# Antibody mutations against an Acholeplasmataceae iron chaperone

The target is an iron chaperone from Acholeplasmataceae: MKMNEAVQDYILKQPEPQQSILLEIERRIGLLFPNATEVLSYGVPAFKGERVFFFYGGFKAHVSVFPPLPLDHPLSESLKRYRNDKGNLLFKIKQPIPYDLIEGVAKALFELYHK

The starting antibody Fv (numbered sequentially along each chain, with heavy and light residues prefixed H: and L: and target residues unprefixed): VH: EVQLVESGGGLVQPGGSLRLSCAASGFTFSDYNMNWVRQAPGKGLEWVGEIQSKLDGSTTHYAESVKGRFTISRDDSKNSLYLQMNSLKTEDTAVYYCARMNVYFEDGELVADKDMPWGQGTTVTVSS VL: DIVMTQTPLSLSVTPGQPASISCKSSQSRLSAAIKSLLNWVLQKPGQSPQRLIYEASKRDSGVPDRFSGSGSGTDFTLKISRVEAEDVGVYYCMQMFQQPTFGQGTKLEIK

All structures and binding effects here are computed rather than measured, and they may be mistaken.

## Step 1: H:Tyr104Lys and L:Ala33Val

Following H:Tyr104Lys and L:Ala33Val, the complex is predicted to be more stable than with the starting design. In CDR-L1, L:Ala33 rests against Phe66, and valine reaches Tyr113 as well, although L:Phe97 loses Phe66. Position H:104 in CDR-H3 only grazes Tyr42 before and after. Extra hydrophobic packing by valine is the likelier explanation, but neither mutation is tested alone. Both carry forward into the reference, the best design so far.

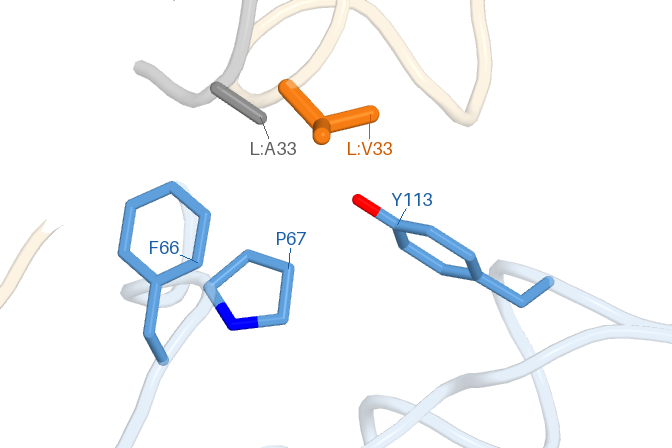
L:Ala33Val beside Phe66, Pro67 and Tyr113, with the old side chain gray, the new one orange and target residues blue. Only one of the repeated predictions is pictured each time, with dashes for its possible hydrogen bonds; the text goes by what most predictions agree on, which may be fewer bonds.

## Step 2: H:Asn33Ile and L:Ala32Leu

Within the binder, H:Asn33Ile and L:Ala32Leu together increase predicted affinity. In CDR-H1, isoleucine settles against Tyr42, which asparagine hardly reaches. In CDR-L1, alanine only brushes Pro68, whereas leucine covers Pro68, Leu71 and Gly87. Either could help by burying more nonpolar surface, and both join the reference.

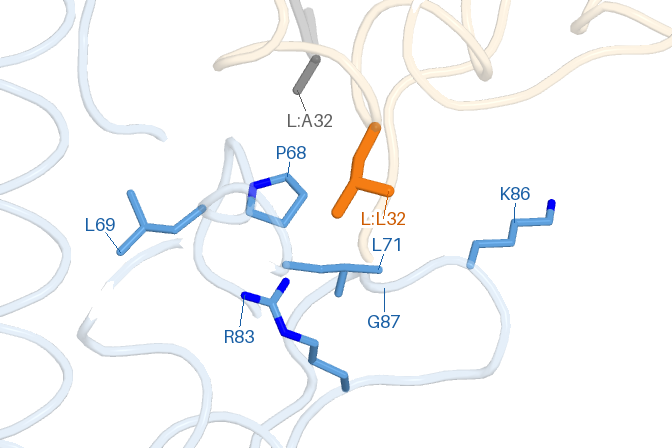
L:Ala32Leu among Pro68, Leu71 and Gly87.

## Step 3: H:Leu55Ser

The H:Leu55Ser variant brings no predicted gain or loss. This CDR-H2 leucine leans on Leu40, and the shorter serine nearly loses touch with it. The contact appears dispensable, though a regained contact between L:Phe97 and Phe66 may compensate. The reference keeps leucine.

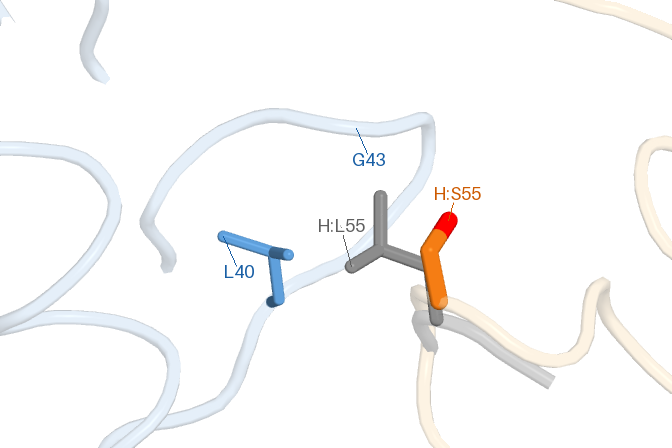
H:Leu55Ser next to Leu40 and Gly43.

## Step 4: H:Asp56Tyr and H:Lys104Asn

If the binder takes on H:Asp56Tyr and H:Lys104Asn, its engagement is expected to be severely impaired. In CDR-H2, H:Asp56 lies along Leu40, Ser41 and Tyr42 and hydrogen-bonds to the backbone of Tyr42 and Gly43. Tyrosine keeps the Gly43 bond but loses the Tyr42 bond and the Ser41 contact. Position H:104 still only skims Tyr42, so suspicion falls on removing the carboxylate, a good partner for backbone NH groups. Neither mutation is kept.

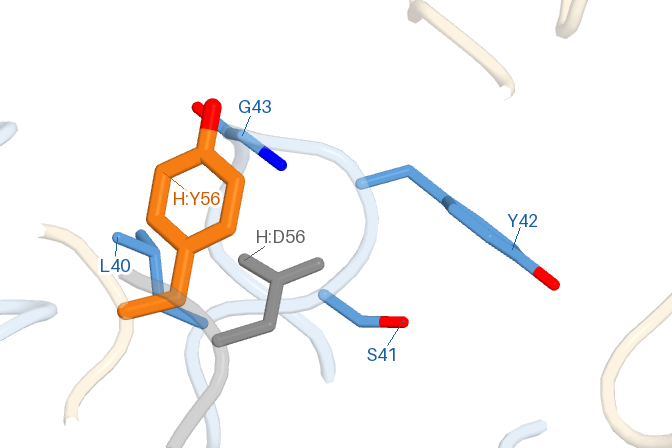
H:Asp56Tyr along Leu40, Ser41, Tyr42 and Gly43.

## Step 5: H:Glu109Asp

Following H:Glu109Asp, the modelled complex is more stable. This CDR-H3 glutamate forms a salt bridge with Lys86 and a hydrogen bond to Asn88. Aspartate retains both and adds a bond to Asn84. Nearby, the H:Asp107 backbone gains a bond to His62, and H:Phe105 meets Tyr42. Carrying the same charge on a shorter side chain probably lets the loop sit more snugly. The mutation enters the reference.

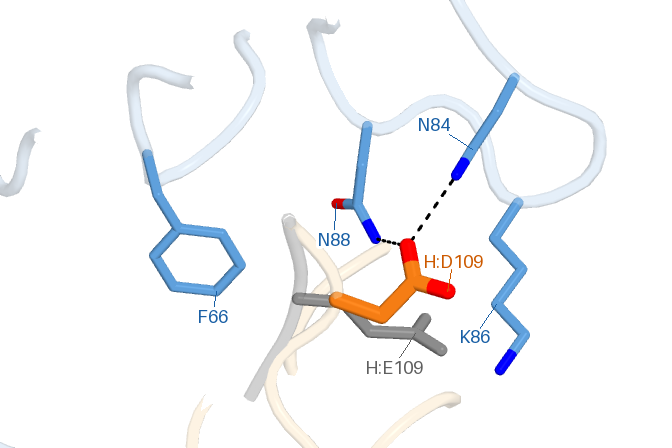
H:Glu109Asp with Phe66, Asn84, Lys86 and Asn88.

## Step 6: H:Asp56Trp and L:Met96Tyr

The H:Asp56Trp and L:Met96Tyr changes decrease the binder's computed affinity. Tryptophan lies against Tyr42 and Gly43 but makes neither of aspartate's backbone hydrogen bonds, and the salt bridge from L:Glu55 to Lys86 also disappears. Position L:96 in CDR-L3 remains at the fringe of Tyr42. Bulk seems a poor substitute for the polar contacts, and the reference stands.

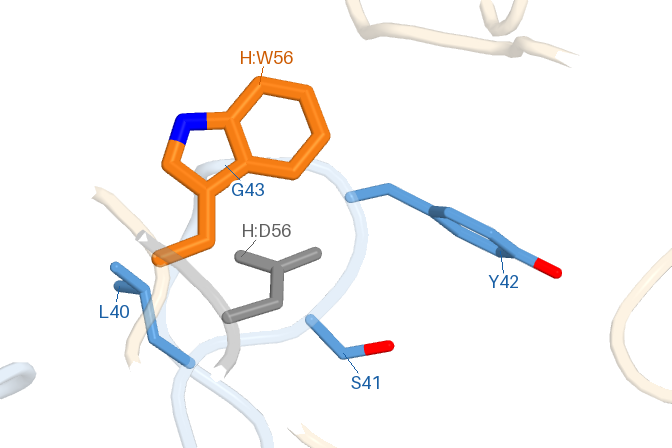
H:Asp56Trp beside the stretch from Leu40 to Gly43.

## Step 7: H:Leu55Ile and H:Phe105Ile

The variant with H:Leu55Ile and H:Phe105Ile is one to drop, as it is predicted to bind worse. H:Phe105 in CDR-H3 nestles among Tyr42, Val44, Phe55, Phe59 and Phe66. Isoleucine touches the same residues and even adds a backbone bond with Tyr42, but may fill this aromatic pocket less well than a ring. H:Ile55 withdraws from Leu40, a loss tolerated in step 3, which points tentatively to H:105.

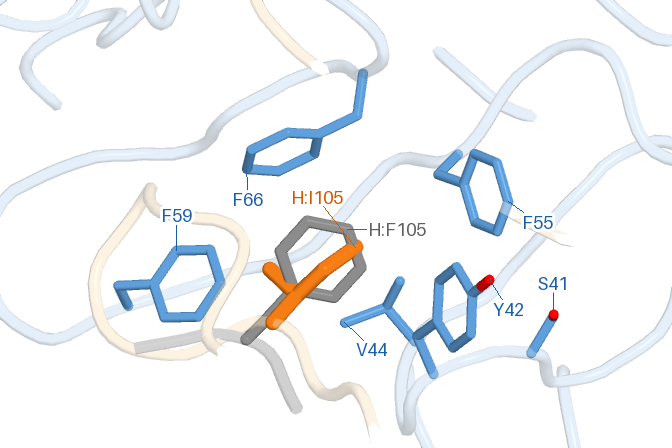
H:Phe105Ile among Tyr42, Val44, Phe55, Phe59 and Phe66.

## Step 8: H:Asp56Ile and L:Glu55Trp

If the binder adopts H:Asp56Ile and L:Glu55Trp, its engagement is predicted to suffer. Isoleucine covers Leu40 through Gly43 but cannot hydrogen-bond through its side chain. In CDR-L2, tryptophan replaces the salt bridge to Lys86 with simple packing. Either lost polar interaction could be responsible, and both mutations are set aside.

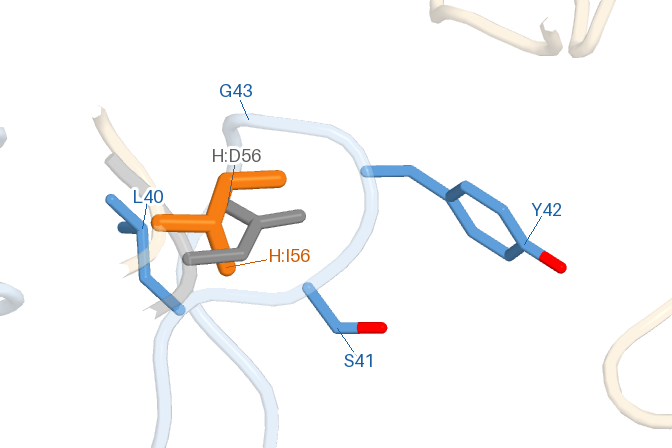
H:Asp56Ile with Leu40, Ser41, Tyr42 and Gly43.

## Step 9: L:Gln98Phe

Following L:Gln98Phe, the complex is computed to be about equally stable. This CDR-L3 glutamine hydrogen-bonds to Arg51 and the Val52 backbone, while its own backbone bonds to Tyr42. Phenylalanine preserves only the last of these. The side-chain bonds may be worth little more than the bonds to water they replace. The reference is unchanged.

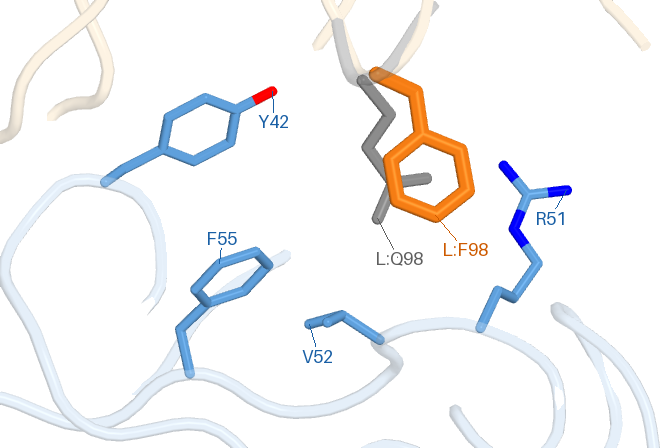
L:Gln98Phe near Tyr42, Arg51, Val52 and Phe55.

## Step 10: H:Asp107His and L:Arg29Val

Within the binder, H:Asp107His and L:Arg29Val sharply decrease predicted affinity. In the reference, the H:Asp107 backbone bonds to His62, while L:Arg29 in CDR-L1 lies against Leu112 and bonds to its backbone. The variant cannot be placed reliably on the target, so its contacts cannot explain the decline. Neither mutation carries forward.

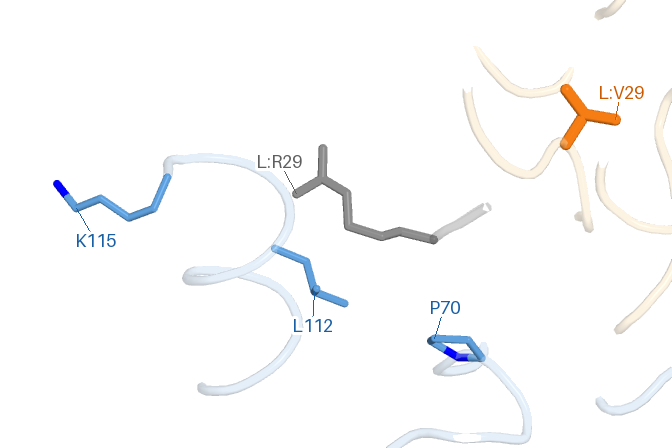
L:Arg29Val, overlaid on the reference pose, near Pro70, Leu112 and Lys115.

## Step 11: H:Gln52Glu and H:Asp56Ser

The variant with H:Gln52Glu and H:Asp56Ser comes out about even in predicted binding. Serine holds the Gly43 backbone bond but gives up the one to Tyr42. Also in CDR-H2, glutamate replaces a barely engaged glutamine and bonds to Ser41 and the Tyr42 backbone. The new carboxylate plausibly takes over part of aspartate's job. The reference stays as it is.

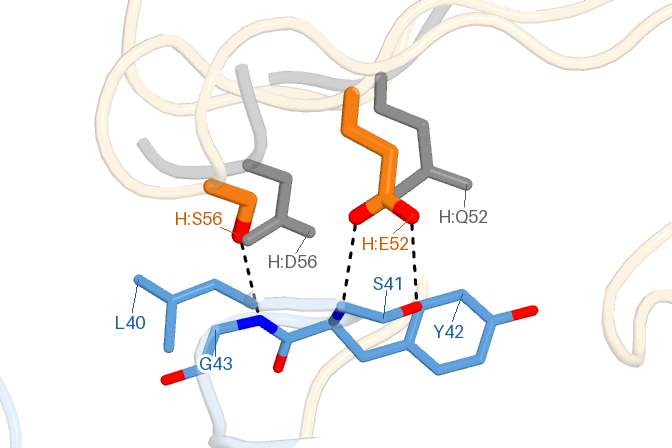
H:Asp56Ser and H:Gln52Glu along Leu40, Ser41, Tyr42 and Gly43.

## Step 12: H:Asp56Val and H:Val111Glu

With H:Asp56Val and H:Val111Glu, the binder's engagement is expected to be greatly impaired. H:Val56 retains only the Leu40 contact and loses both backbone bonds. In CDR-H3, H:Val111 grazes Lys86, but glutamate finds no steady partner despite its complementary charge. H:Phe105 also loses Tyr42 and Phe55, suggesting that the disturbance spreads to the aromatic pocket. The pair is discarded.

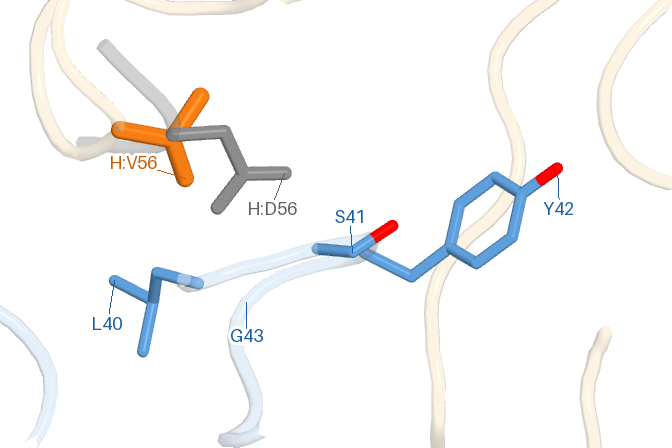
H:Asp56Val next to the segment from Leu40 to Gly43.

## Step 13: H:Asp107Thr and H:Asp109Thr

Following H:Asp107Thr and H:Asp109Thr, the modelled complex is far less stable. H:Thr109 touches Phe66 but forfeits the Lys86 salt bridge and the bonds to Asn84 and Asn88. H:Thr107 loses the backbone bond to His62. Dismantling this polar network probably loosens CDR-H3, though each mutation's share is unknown. The reference keeps both aspartates.

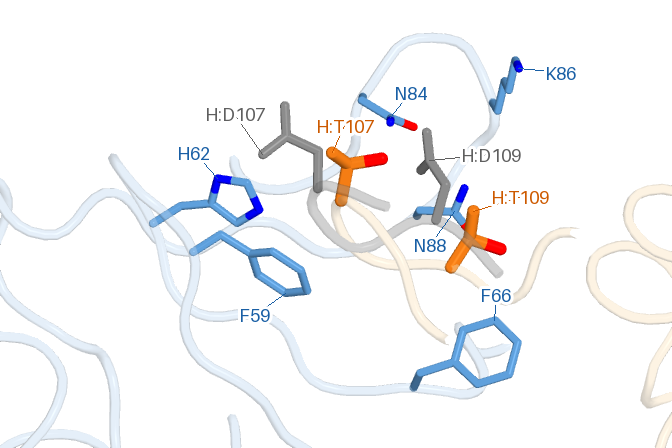
H:Asp109Thr and H:Asp107Thr with His62, Phe66, Asn84, Lys86 and Asn88.

## Step 14: L:Gln98Leu

The L:Gln98Leu change leaves the binder's predicted affinity essentially unaltered. Leucine drops the bonds to Arg51 and Val52, keeps the backbone bond to Tyr42 and packs against that residue. As in step 9, the glutamine side chain looks replaceable, but the reference retains it.

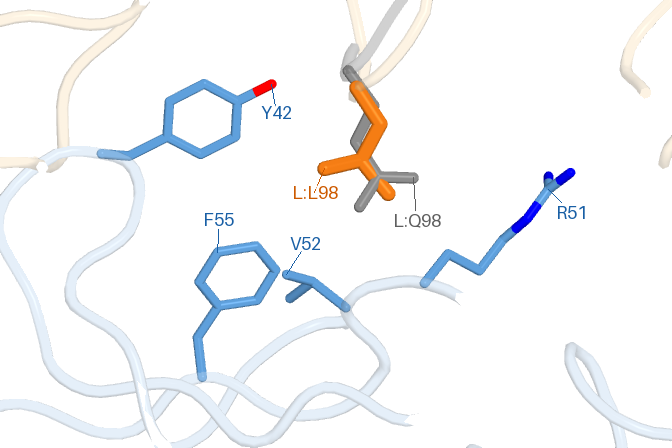
L:Gln98Leu beside Tyr42, Arg51, Val52 and Phe55.

## Step 15: H:Gly108Asn

The H:Gly108Asn variant is dropped, with weaker predicted binding. This CDR-H3 glycine passes close to Phe59, His62, Ser64, Phe66 and Asn88. Asparagine presses on His62 and Leu90, but H:Asp107 loses its His62 bond and H:Phe105 loses Phe55. The loop may need glycine's small size or backbone flexibility here.

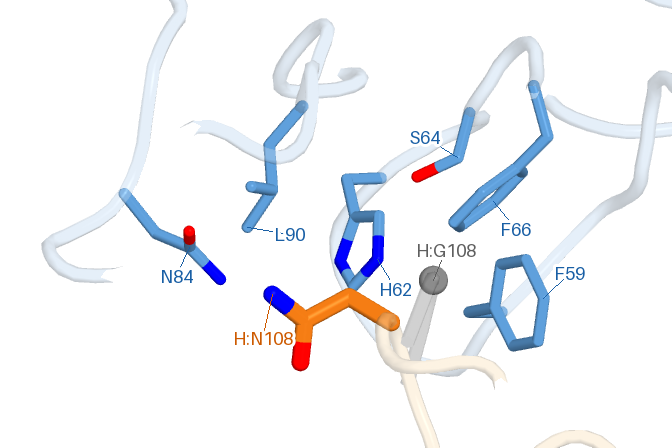
H:Gly108Asn among Phe59, His62, Ser64, Phe66 and Leu90.

## Step 16: L:Val33Glu

If the binder takes on L:Val33Glu, its engagement is expected to be roughly preserved. Glutamate maintains valine's contacts with Phe66 and Pro67 and adds a hydrogen bond to Tyr113. That bond may just offset the cost of placing a charge beside nonpolar residues. Valine stays in the reference.

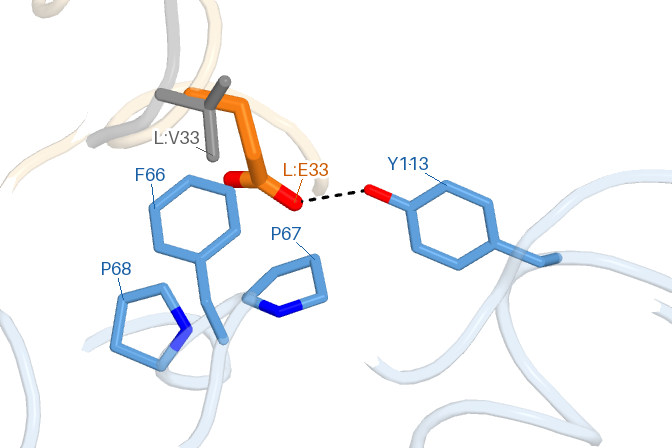
L:Val33Glu with Phe66, Pro67, Pro68 and Tyr113.

## Step 17: H:Leu55Tyr and L:Lys58Trp

Following H:Leu55Tyr and L:Lys58Trp, the complex is predicted to be about as stable as before. Tyrosine keeps the Leu40 contact and extends to Gly43. In CDR-L2, tryptophan removes a positive charge near Lys86 but makes no lasting contact. Both changes look helpful, so the contacts do not explain the flat result. Neither is adopted.

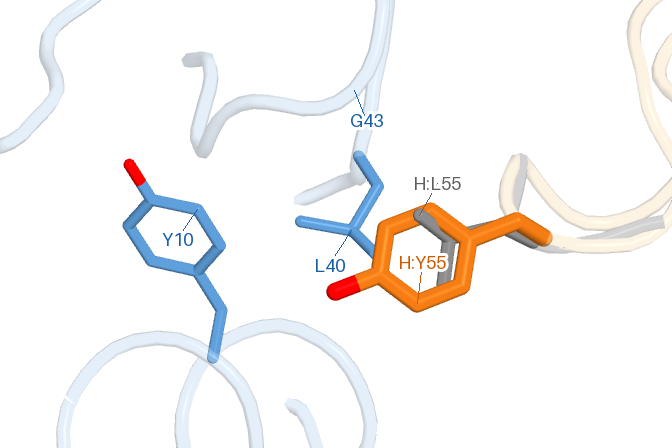
H:Leu55Tyr near Tyr10, Leu40 and Gly43.

## The resulting design

The best design overall is the reference from step 5, with H:Asn33Ile, H:Tyr104Lys, H:Glu109Asp, L:Ala32Leu and L:Ala33Val. It is predicted to bind far better than the starting design.

Its sequence is: VH: EVQLVESGGGLVQPGGSLRLSCAASGFTFSDYIMNWVRQAPGKGLEWVGEIQSKLDGSTTHYAESVKGRFTISRDDSKNSLYLQMNSLKTEDTAVYYCARMNVKFEDGDLVADKDMPWGQGTTVTVSS VL: DIVMTQTPLSLSVTPGQPASISCKSSQSRLSLVIKSLLNWVLQKPGQSPQRLIYEASKRDSGVPDRFSGSGSGTDFTLKISRVEAEDVGVYYCMQMFQQPTFGQGTKLEIK

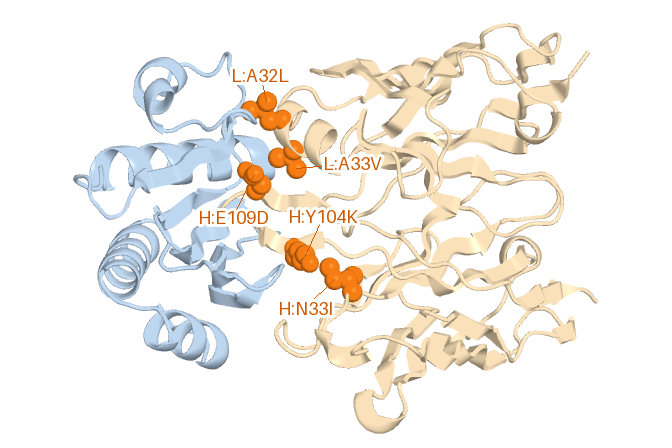
The whole complex, with the target pale blue, the binder pale orange and side chains that differ from the start as orange spheres.

## What this target wants from a binder

The predictions favor a hydrophobic center around Tyr42 and Phe66, with an aromatic ring at H:105 and support from H:Val103, H:Leu110 and L:Phe97. Around it, they favor medium-sized aliphatic side chains at H:33, L:32 and L:33, though L:33 also accepts glutamate. Much of this evidence comes from paired mutations, so individual contributions remain inferences.

They also favor well-placed carboxylates. Aspartate beats glutamate at H:109, facing Asn84, Lys86 and Asn88. Aspartate at H:56 satisfies the Tyr42 and Gly43 backbone, and serine there combined with glutamate at H:52 does about as well.

Positions H:55 and L:98 leave room for variation. The predictions argue against hydrophobic or aromatic residues at H:56, against enlarging H:Gly108 and, less certainly, against replacing H:Asp107, L:Arg29 or L:Glu55.